# Design review: a minibinder against a putative bacterial acetyltransferase

The starting design was a three-helix minibinder of 73 residues, lying across a helical stretch and the adjoining strands of its target, a putative bacterial acetyltransferase.

Target sequence: MKIEPAGAADRAALLALWERSVRATHDFLAEEDVIAIREAVRAHALPALELWLARDGKGAPVGFMGLAGNSVETLFIDPDWFGRGLGRAFLNHARALRGPLRVDVNEQNPGALAFYRKCGFVETGRSAVDSDGRPFPIIHLAESAAEKESAT

Starting design: MTEEERELREVLRNIREIGRRWEEYYREHGPSREALWRFIREAREEFEEDGRLTRPMRRALSAFALAYDLIFV

Computed backbone of the complex, before any changes:
């Protein structure tokens, strides 16, 4: 699986991947909410980040990663591609570019938290966050050097 | 135009305003998750003080915040 830089021309395909996955996994969202979230993703979330993508054998995007320095700000995998090591492949790629990585995970996303811990990230702190009535802390994670060295 | 369509158009207009402010903010502070949440908190407080924290604005802020939550895995 080859991980490639994504440019402005790729954003429409990444948005389509995001939308298909969200509609399949978050069917409780009202249509108006999906439309509003999609506009925020299209116009503001995707353009803000340095993007990398992976494609299947037919050239269709199956995942993407957004970087800001050594921080992984987004890591999205098509649900049909879960459990195939694609997430770890993205992190390996980012680490080769940026050295030891950092990531922030919302407390309400235990799946993401478990994933990063399996990849050798350890908790370094937490931040309290007030937004729209959701008092959910962000958990700060950073890579552990001990986990990286065990593979040699 | 229905009331539902009118509110959605207002929500989308609000998302564009929030997004322009966010672009200016992250050029100075970076586009990190923590910077985003600080930005949203500050924007919400400002809208509340100015009497602009209406239901369409609250929905726009929520959609904006959820856009980042739904990207992270």
């Amino acid at each position: 699986m080859k991980i490639e830089p994504a440019g402005a021309a790729d954003r429409a395909a990444l948005l389509a991947l995001w939308e298909r996955s969200v509609r399949a996994t978050h069917d409780f969202l009202a249509e108006e909410d999906v439309i509003a979230i999609r506009e925020a993703v299209r116009a503001h979330a995707l353009p803000a980040l340095e993007l990398w993508l992976a494609r299947d054998g037919k050239g269709a995007p199956v995942g993407f990663m957004g970087l800001a320095g050594n921080s992984v700000e987004t890591l999205f995998i098509d649900p049909d591609w879960f459990g195939r090591g694609l997430g770890r492949a993205f992190l390996n790629h980012a680490r080769a570019l940026r050295g030891p990585l950092r990531v922030d995970v919302n407390e309400q996303n235990p799946g993401a938290l478990a994933f990063y811990r399996k990849c050798g990230f350890v908790e370094t702190g937490r931040s309290a966050v007030d937004s729209d009535g959701r008092p959910f802390p962000i958990i700060h994670l950073a890579e552990s050097a001990a986990e990286k060295e065990s593979a040699t | 135009m229905t009331e539902e369509e009118r509110e959605l158009r207002e929500v989308l207009r609000n998302i564009r305003e929030i997004g322009r402010r966010w672009e200016e903010y992250y050029r100075e502070h970076g586009p990190s998750r923590e910077a985003l949440w600080r930005f949203i908190r500050e924007a919400r407080e400002e809208f509340e003080e100015d009497g602009r924290l209406t239901r369409p604005m609250r929905r726009a802020l929520s959609a904006f915040a959820l856009a980042y939550d739904l990207i992270f895995v």

The binder's first helix ran along the target from Glu32 to Ala48, while its second reached target Asp104 and Ile138. The third laid nonpolar side chains against target Trp18, Ile37 and Val41, made salt bridges to target Asp33 and Arg134, and ended in a short tail beside target Leu75. All structures and effects on binding described here were computed predictions, not measurements.

## Arginine 33 to valine and alanine 63 to methionine

Binder Arg33 touched target Asp104 and made a backbone hydrogen bond to target Glu73, while binder Ala63 sat against target Ala36 and Ile37. Checked in silico, the pair looked like a downgrade, so the start remained the working design.

Val33 kept the old contacts and Met63 added target Asp33, but binder Ala67 lost target Ala40 and Val41, and the tail lost its backbone bond to target Leu75. The bulkier methionine may have lifted the third helix, though neither change was tested alone.

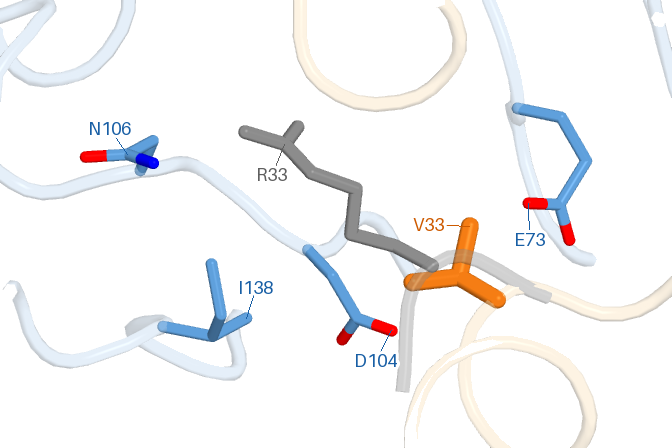
Arginine 33 to valine, with the old side chain gray, the new one orange, and target Glu73, Asp104, Asn106 and Ile138 blue. Here and below, any dashes link polar atoms that lie close in one sampled model; some don't hold up in repeat predictions, and the text doesn't count them.

## Alanine 63 to threonine and leucine 66 to glutamate

Both original binder residues touched target Ile37, with Ala63 also meeting target Ala36. Together, the changes probably impaired binding severely, according to the prediction, and were dropped. Thr63 kept its neighbors, but Glu66 only grazed target Ile37. Placing a charge beside that nonpolar side chain was a plausible cause, although threonine may have contributed.

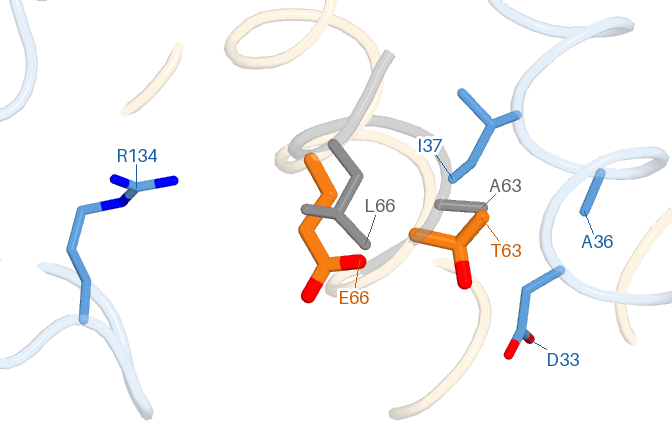
Alanine 63 to threonine and leucine 66 to glutamate, with target Asp33, Ala36, Ile37 and Arg134.

## Valine 73 to asparagine

The binder's last residue rested against target Leu75 and Phe76, sharing a backbone hydrogen bond with the leucine. Predicted affinity for the asparagine variant stayed about the same, and valine was retained. Asn73 bonded to the target backbone at Val72, Glu73 and Leu75 and to target Tyr116. These bonds may only have repaid the cost of taking an amide out of water.

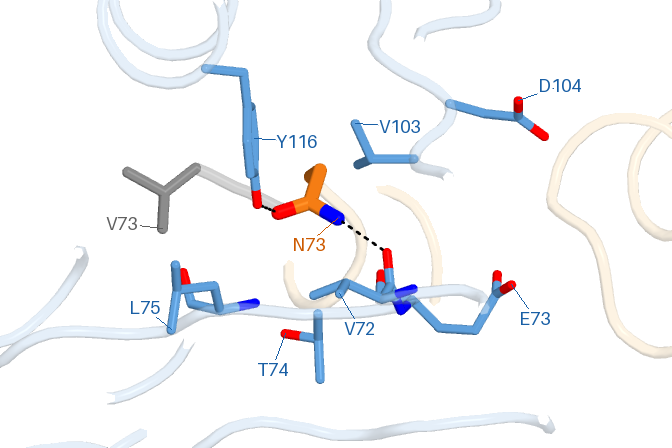
Valine 73 to asparagine near target Val72, Glu73, Leu75 and Tyr116, with the old binder overlaid on the new pose.

## Arginine 16 to histidine

Arg16, on the binder's first helix, made only glancing contact with target Glu39 and His44. What histidine did, basically, was boost predicted binding, and it entered the working design. His16 hydrogen-bonded to both target residues and rested against the glutamate. Its shorter, stiffer side chain likely placed polar atoms where flexible arginine could not hold them.

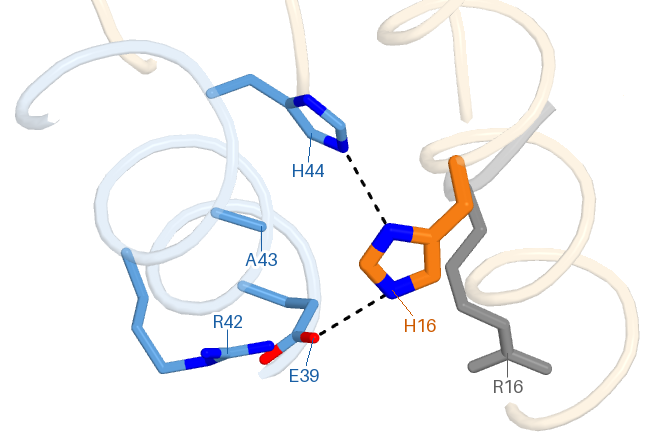
Arginine 16 to histidine, with target Glu39 and His44.

## Valine 73 to asparagine, alongside His16

In this working design, binder Val73 touched target Leu75, Phe76, Ile77 and Phe82. Checked in silico, asparagine looked like a wash and was set aside. It bonded to target Tyr116 and the backbone of target Val72 and Glu73, apparently an even trade for valine's nonpolar patch.

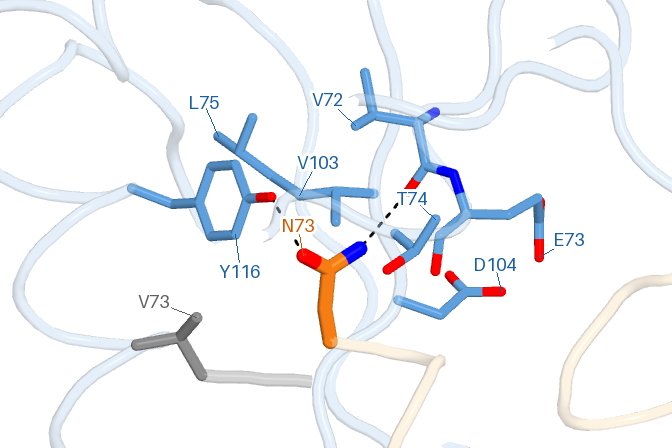
Valine 73 to asparagine near target Val72, Glu73 and Tyr116, with the old binder overlaid on the new pose.

## Leucine 8 to isoleucine

Leu8, early in the binder's first helix, lay against target Glu32 and Ile35. Isoleucine probably made no difference to modelled binding and was not kept. It touched only Glu32, suggesting that contact with Ile35 was dispensable for a side chain of similar size and character.

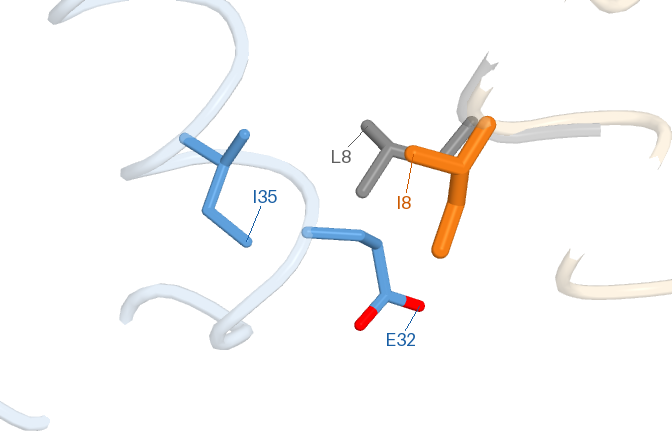
Leucine 8 to isoleucine, with target Glu32 and Ile35.

## Tyrosine 68 to arginine

Tyr68, on the binder's third helix, leaned on target Ala45. Predicted affinity for the arginine variant was essentially unchanged, so tyrosine stayed. Arg68 instead touched target Leu49 and formed a salt bridge with target Glu73. Water competes strongly for charged groups, which may explain why the bridge brought no net gain.

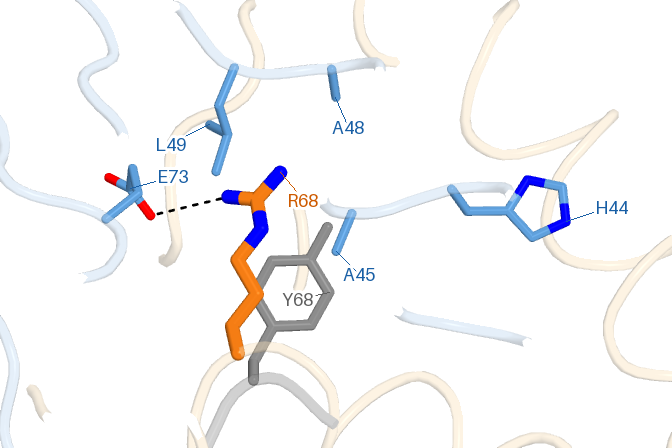
Tyrosine 68 to arginine, with target Ala45, Leu49 and Glu73.

## Leucine 8 to tyrosine

This design put an aromatic ring where binder Leu8 met target Glu32 and Ile35. Its effect was to reduce predicted binding, and leucine stayed. Tyr8 kept both neighbors, while the distant binder Arg33 lost target Asp104. The local contacts did not explain the decline.

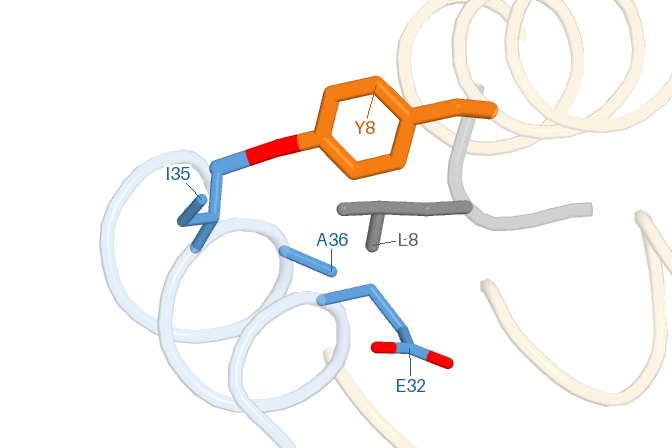
Leucine 8 to tyrosine, with target Glu32, Ile35 and Ala36.

## Phenylalanine 64 to leucine

The binder's Phe64, on the third helix, rested against target His44. In silico, leucine looked like an even swap and was not adopted. It only brushed target Ala40 and His44. That histidine lost its bond to binder His16 but gained bonds to binder Glu23 and the backbone of binder Ile15, which may have compensated.

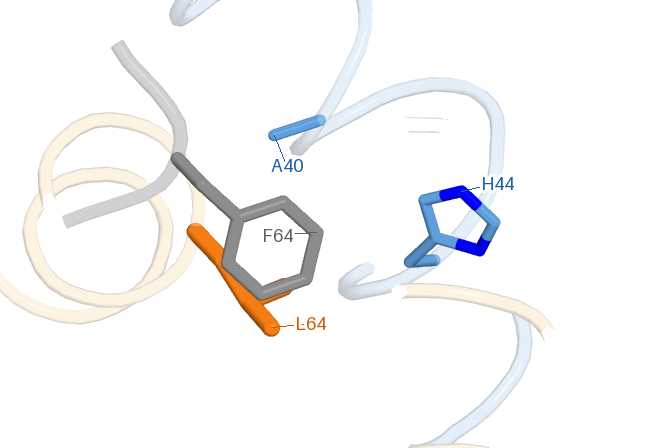
Phenylalanine 64 to leucine, with target Ala40 and His44.

## Tyrosine 68 to phenylalanine

This change removed the hydroxyl from the binder ring touching target Ala45. It probably left binding as it was, by the prediction, and was not carried forward. Phe68 made the same contact, so the hydroxyl seemed to contribute little.

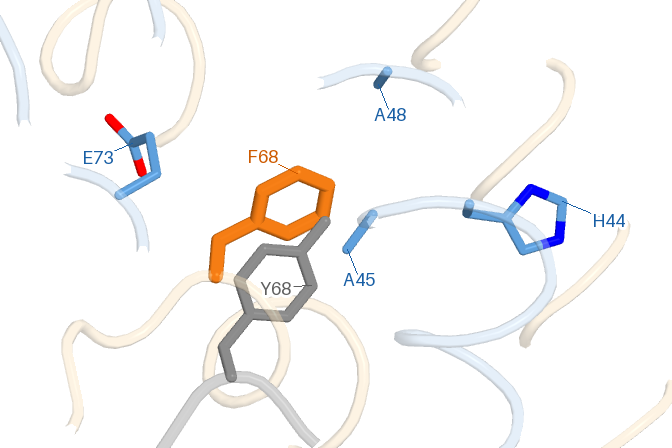
Tyrosine 68 to phenylalanine, with target His44, Ala45, Ala48 and Glu73.

## Leucine 12 to alanine and arginine 33 to methionine

Binder Leu12 lay against target Glu39, and binder Arg33 engaged target Glu73 and Asp104. Predicted affinity for this variant fell sharply, and both changes were discarded.

The binder shifted, with Ala12 making no lasting contact and Leu8 losing target Ile35. Met33 touched target Asp104 and Ile138 but lacked the bond to Glu73. Shortening residue 12 may have loosened the first helix, though the two effects could not be separated.

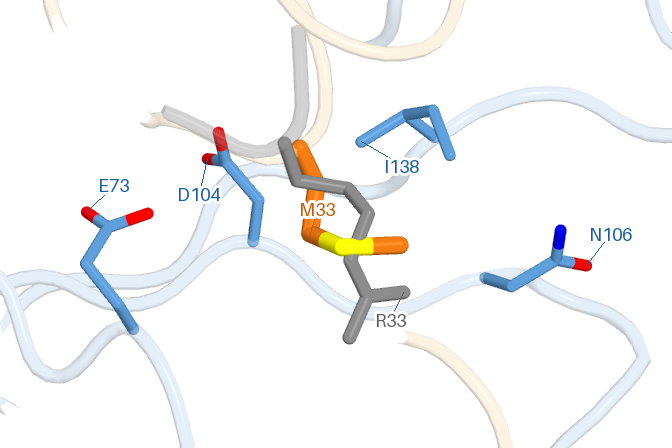
Arginine 33 to methionine, with target Glu73, Asp104 and Ile138.

## Arginine 41 to lysine and valine 73 to methionine

Arg41, on the binder's second helix, had no consistent partner, while binder Val73 occupied the patch around target Leu75. What the pair did, basically, was leave predicted binding unchanged, and neither was kept. Lys41 grazed target Asp130, and Met73 retained only target Phe76. Valine's particular contacts thus appeared replaceable.

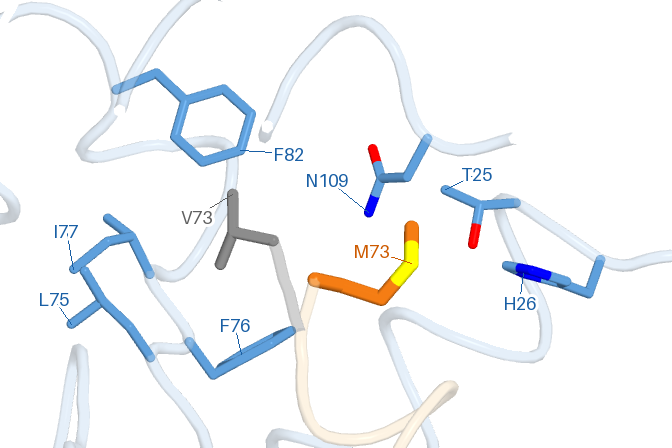
Valine 73 to methionine, with target Leu75, Phe76, Ile77 and Phe82.

## Isoleucine 15 to valine and glycine 19 to aspartate

On the binder's first helix, Ile15 covered target Ala36 and Ala40, and Gly19 lay just within reach of target His44. Checked in silico, the pair looked like a major downgrade and was dropped. The binder could not be placed reliably, leaving no contacts to interpret. Reduced nonpolar coverage at 15 and crowding at 19 were both possible causes.

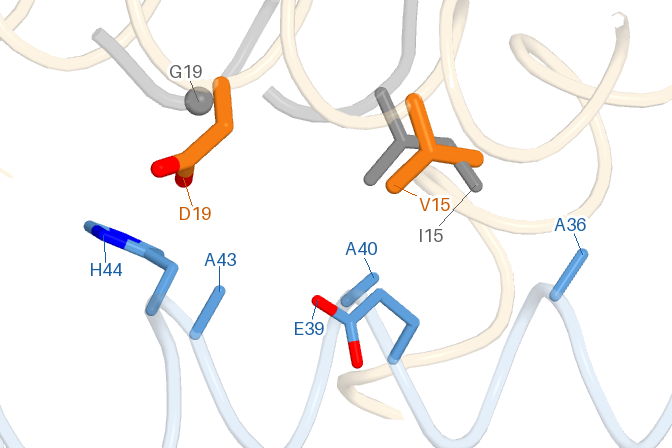
Isoleucine 15 to valine and glycine 19 to aspartate, with target Ala36, Ala40 and His44.

## Isoleucine 71 to leucine and valine 73 to asparagine

Ile71, ending the binder's third helix, touched target Val41, Phe64 and Thr74, while binder Val73 lay by target Leu75. The pair probably improved binding, as modelled, and both changes joined His16 in the working design.

The pose shifted. Leu71 exchanged target Val41 for Ala45 and Leu46, keeping its other partners. Asn73 bonded to target Tyr116 and the target backbone at Val72, Glu73 and now Asn106. Because asparagine alone had been neutral, the gain likely came from leucine's different branching, either by itself or by seating the asparagine better.

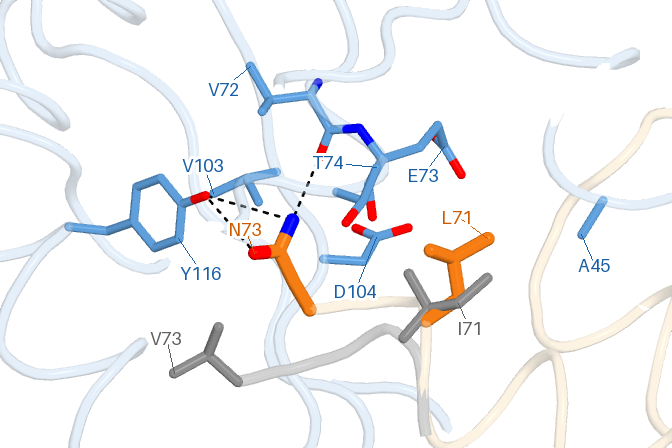
Isoleucine 71 to leucine and valine 73 to asparagine near target Ala45, Thr74 and Tyr116, with the old binder overlaid on the new pose.

## Leucine 8 to lysine and phenylalanine 64 to lysine

Binder Leu8 met target Glu32 and Ile35, and binder Phe64 met target Ala40 and His44. Predicted affinity for the double lysine variant went down, so it was not kept. Lys8 found no stable partner despite the nearby glutamate, and Lys64 only skimmed target His44. Lost nonpolar contact at either site could have accounted for this.

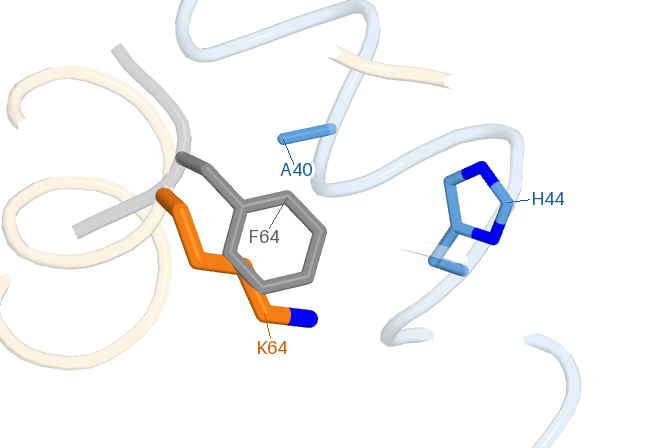
Phenylalanine 64 to lysine, with target Ala40 and His44.

## Histidine 16 to asparagine

Binder His16 hydrogen-bonded to target Glu39 and His44. Asparagine basically left predicted binding where it was, and histidine stayed. Asn16 kept only the bond to His44, suggesting that a compact polar side chain mattered more than the link to Glu39.

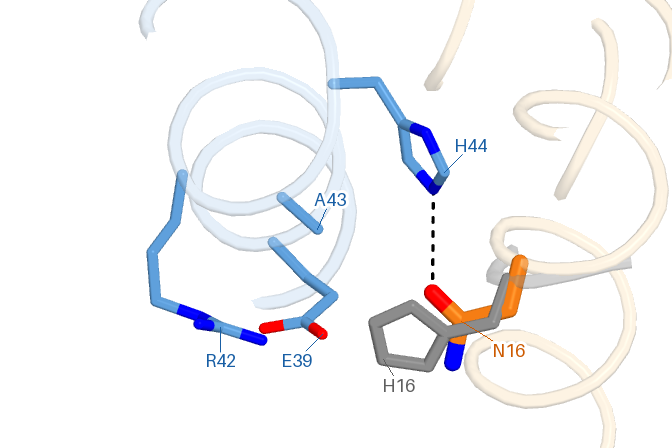
Histidine 16 to asparagine, with target Glu39 and His44.

## Leucine 66 to arginine and asparagine 73 to proline

Binder Leu66 covered target Ile37, while binder Asn73 bonded to the target's backbone and Tyr116. In silico, this design looked like a downgrade and was set aside. Arg66 still reached Ile37 but brought its positive charge near target Arg134. Pro73 gave up asparagine's network for contact with target Leu75 and a backbone bond to target Asn109. Repulsion, lost hydrogen bonds or both may have been responsible.

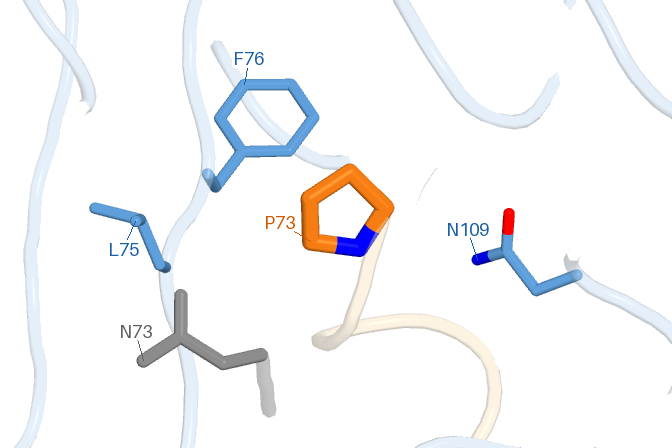
Asparagine 73 to proline near target Leu75, Phe76 and Asn109, with the old binder overlaid on the new pose.

## Glycine 19 to arginine

Binder Gly19 made only faint contact with target His44. Arginine was predicted to impair binding greatly, and glycine stayed. Arg19 pressed against target Ala43 and His44, and binder Trp22 also engaged that histidine, while binder His16 lost its bond to it and binder Phe64 lost target Ala40. Added bulk seemed to disrupt a close fit despite creating contacts.

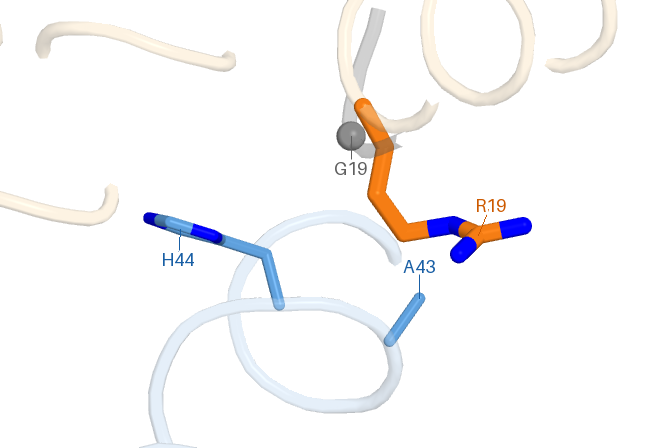
Glycine 19 to arginine, with target Ala43 and His44.

## Valine 11 to serine and asparagine 73 to histidine

Val11, on the binder's first helix, grazed target Ala36, and binder Asn73 nestled among target Val103, Val105 and Tyr116. Predicted affinity for this variant dropped steeply, and neither change was kept. Ser11 made no lasting contact. His73 kept bonds to target Asn106 and Tyr116 but traded those to target Val72 and Glu73 for Leu75. The ring may have fitted poorly, or serine may have weakened the helix; the contacts did not settle which.

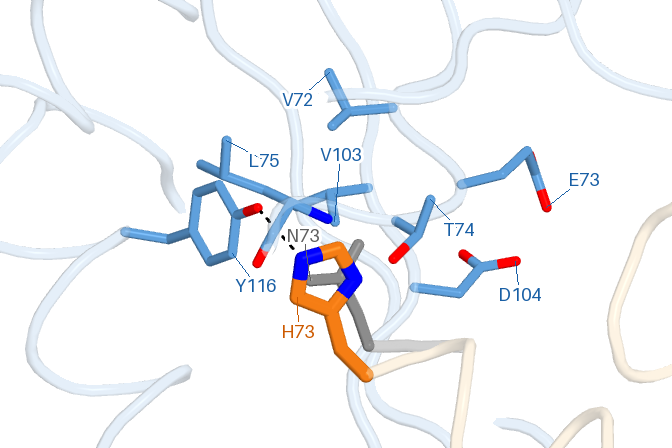
Asparagine 73 to histidine, with target Val72, Glu73, Leu75 and Tyr116.

## The resulting design

The best design overall combined arginine 16 to histidine, isoleucine 71 to leucine and valine 73 to asparagine. Its predicted binding was far better than the start's, and its interface was modelled with confidence.

Final sequence: MTEEERELREVLRNIHEIGRRWEEYYREHGPSREALWRFIREAREEFEEDGRLTRPMRRALSAFALAYDLLFN

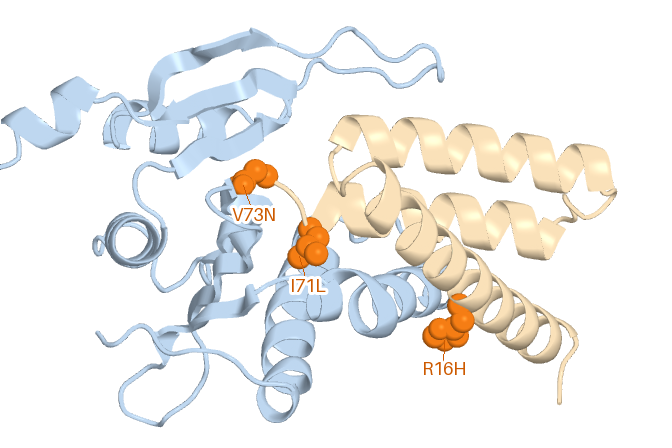
The final complex, with the target pale blue, the binder pale orange, and side chains differing from the start as orange spheres.

## What this target wants from a binder

The predictions favored a nonpolar face on the binder's third helix: Ala63 and Leu66 against target Ile37, Leu70 by target Trp18, and Leu71 reaching target Ala45, Leu46 and Phe64. Salt bridges from binder Arg59 and Asp69 to target Asp33 and Arg134 flanked this face, although these two residues and Leu70 were never varied.

On the binder's first helix, they favored aliphatic side chains at 8, 12 and 15, a compact hydrogen-bonding residue at 16, and glycine at 19 beside target His44. Binder position 68 accepted phenylalanine or arginine, and 64 accepted leucine. Asparagine at 73 suited the strands by target Tyr116, but was part of a gain only alongside Leu71.

The clearest things to avoid were arginine at binder position 19 and tyrosine at 8. Evidence from paired changes also argued, less specifically, against larger residues at 63, charges at 8, 19, 64 or 66, smaller residues at 11, 12 or 15, and proline or histidine at 73.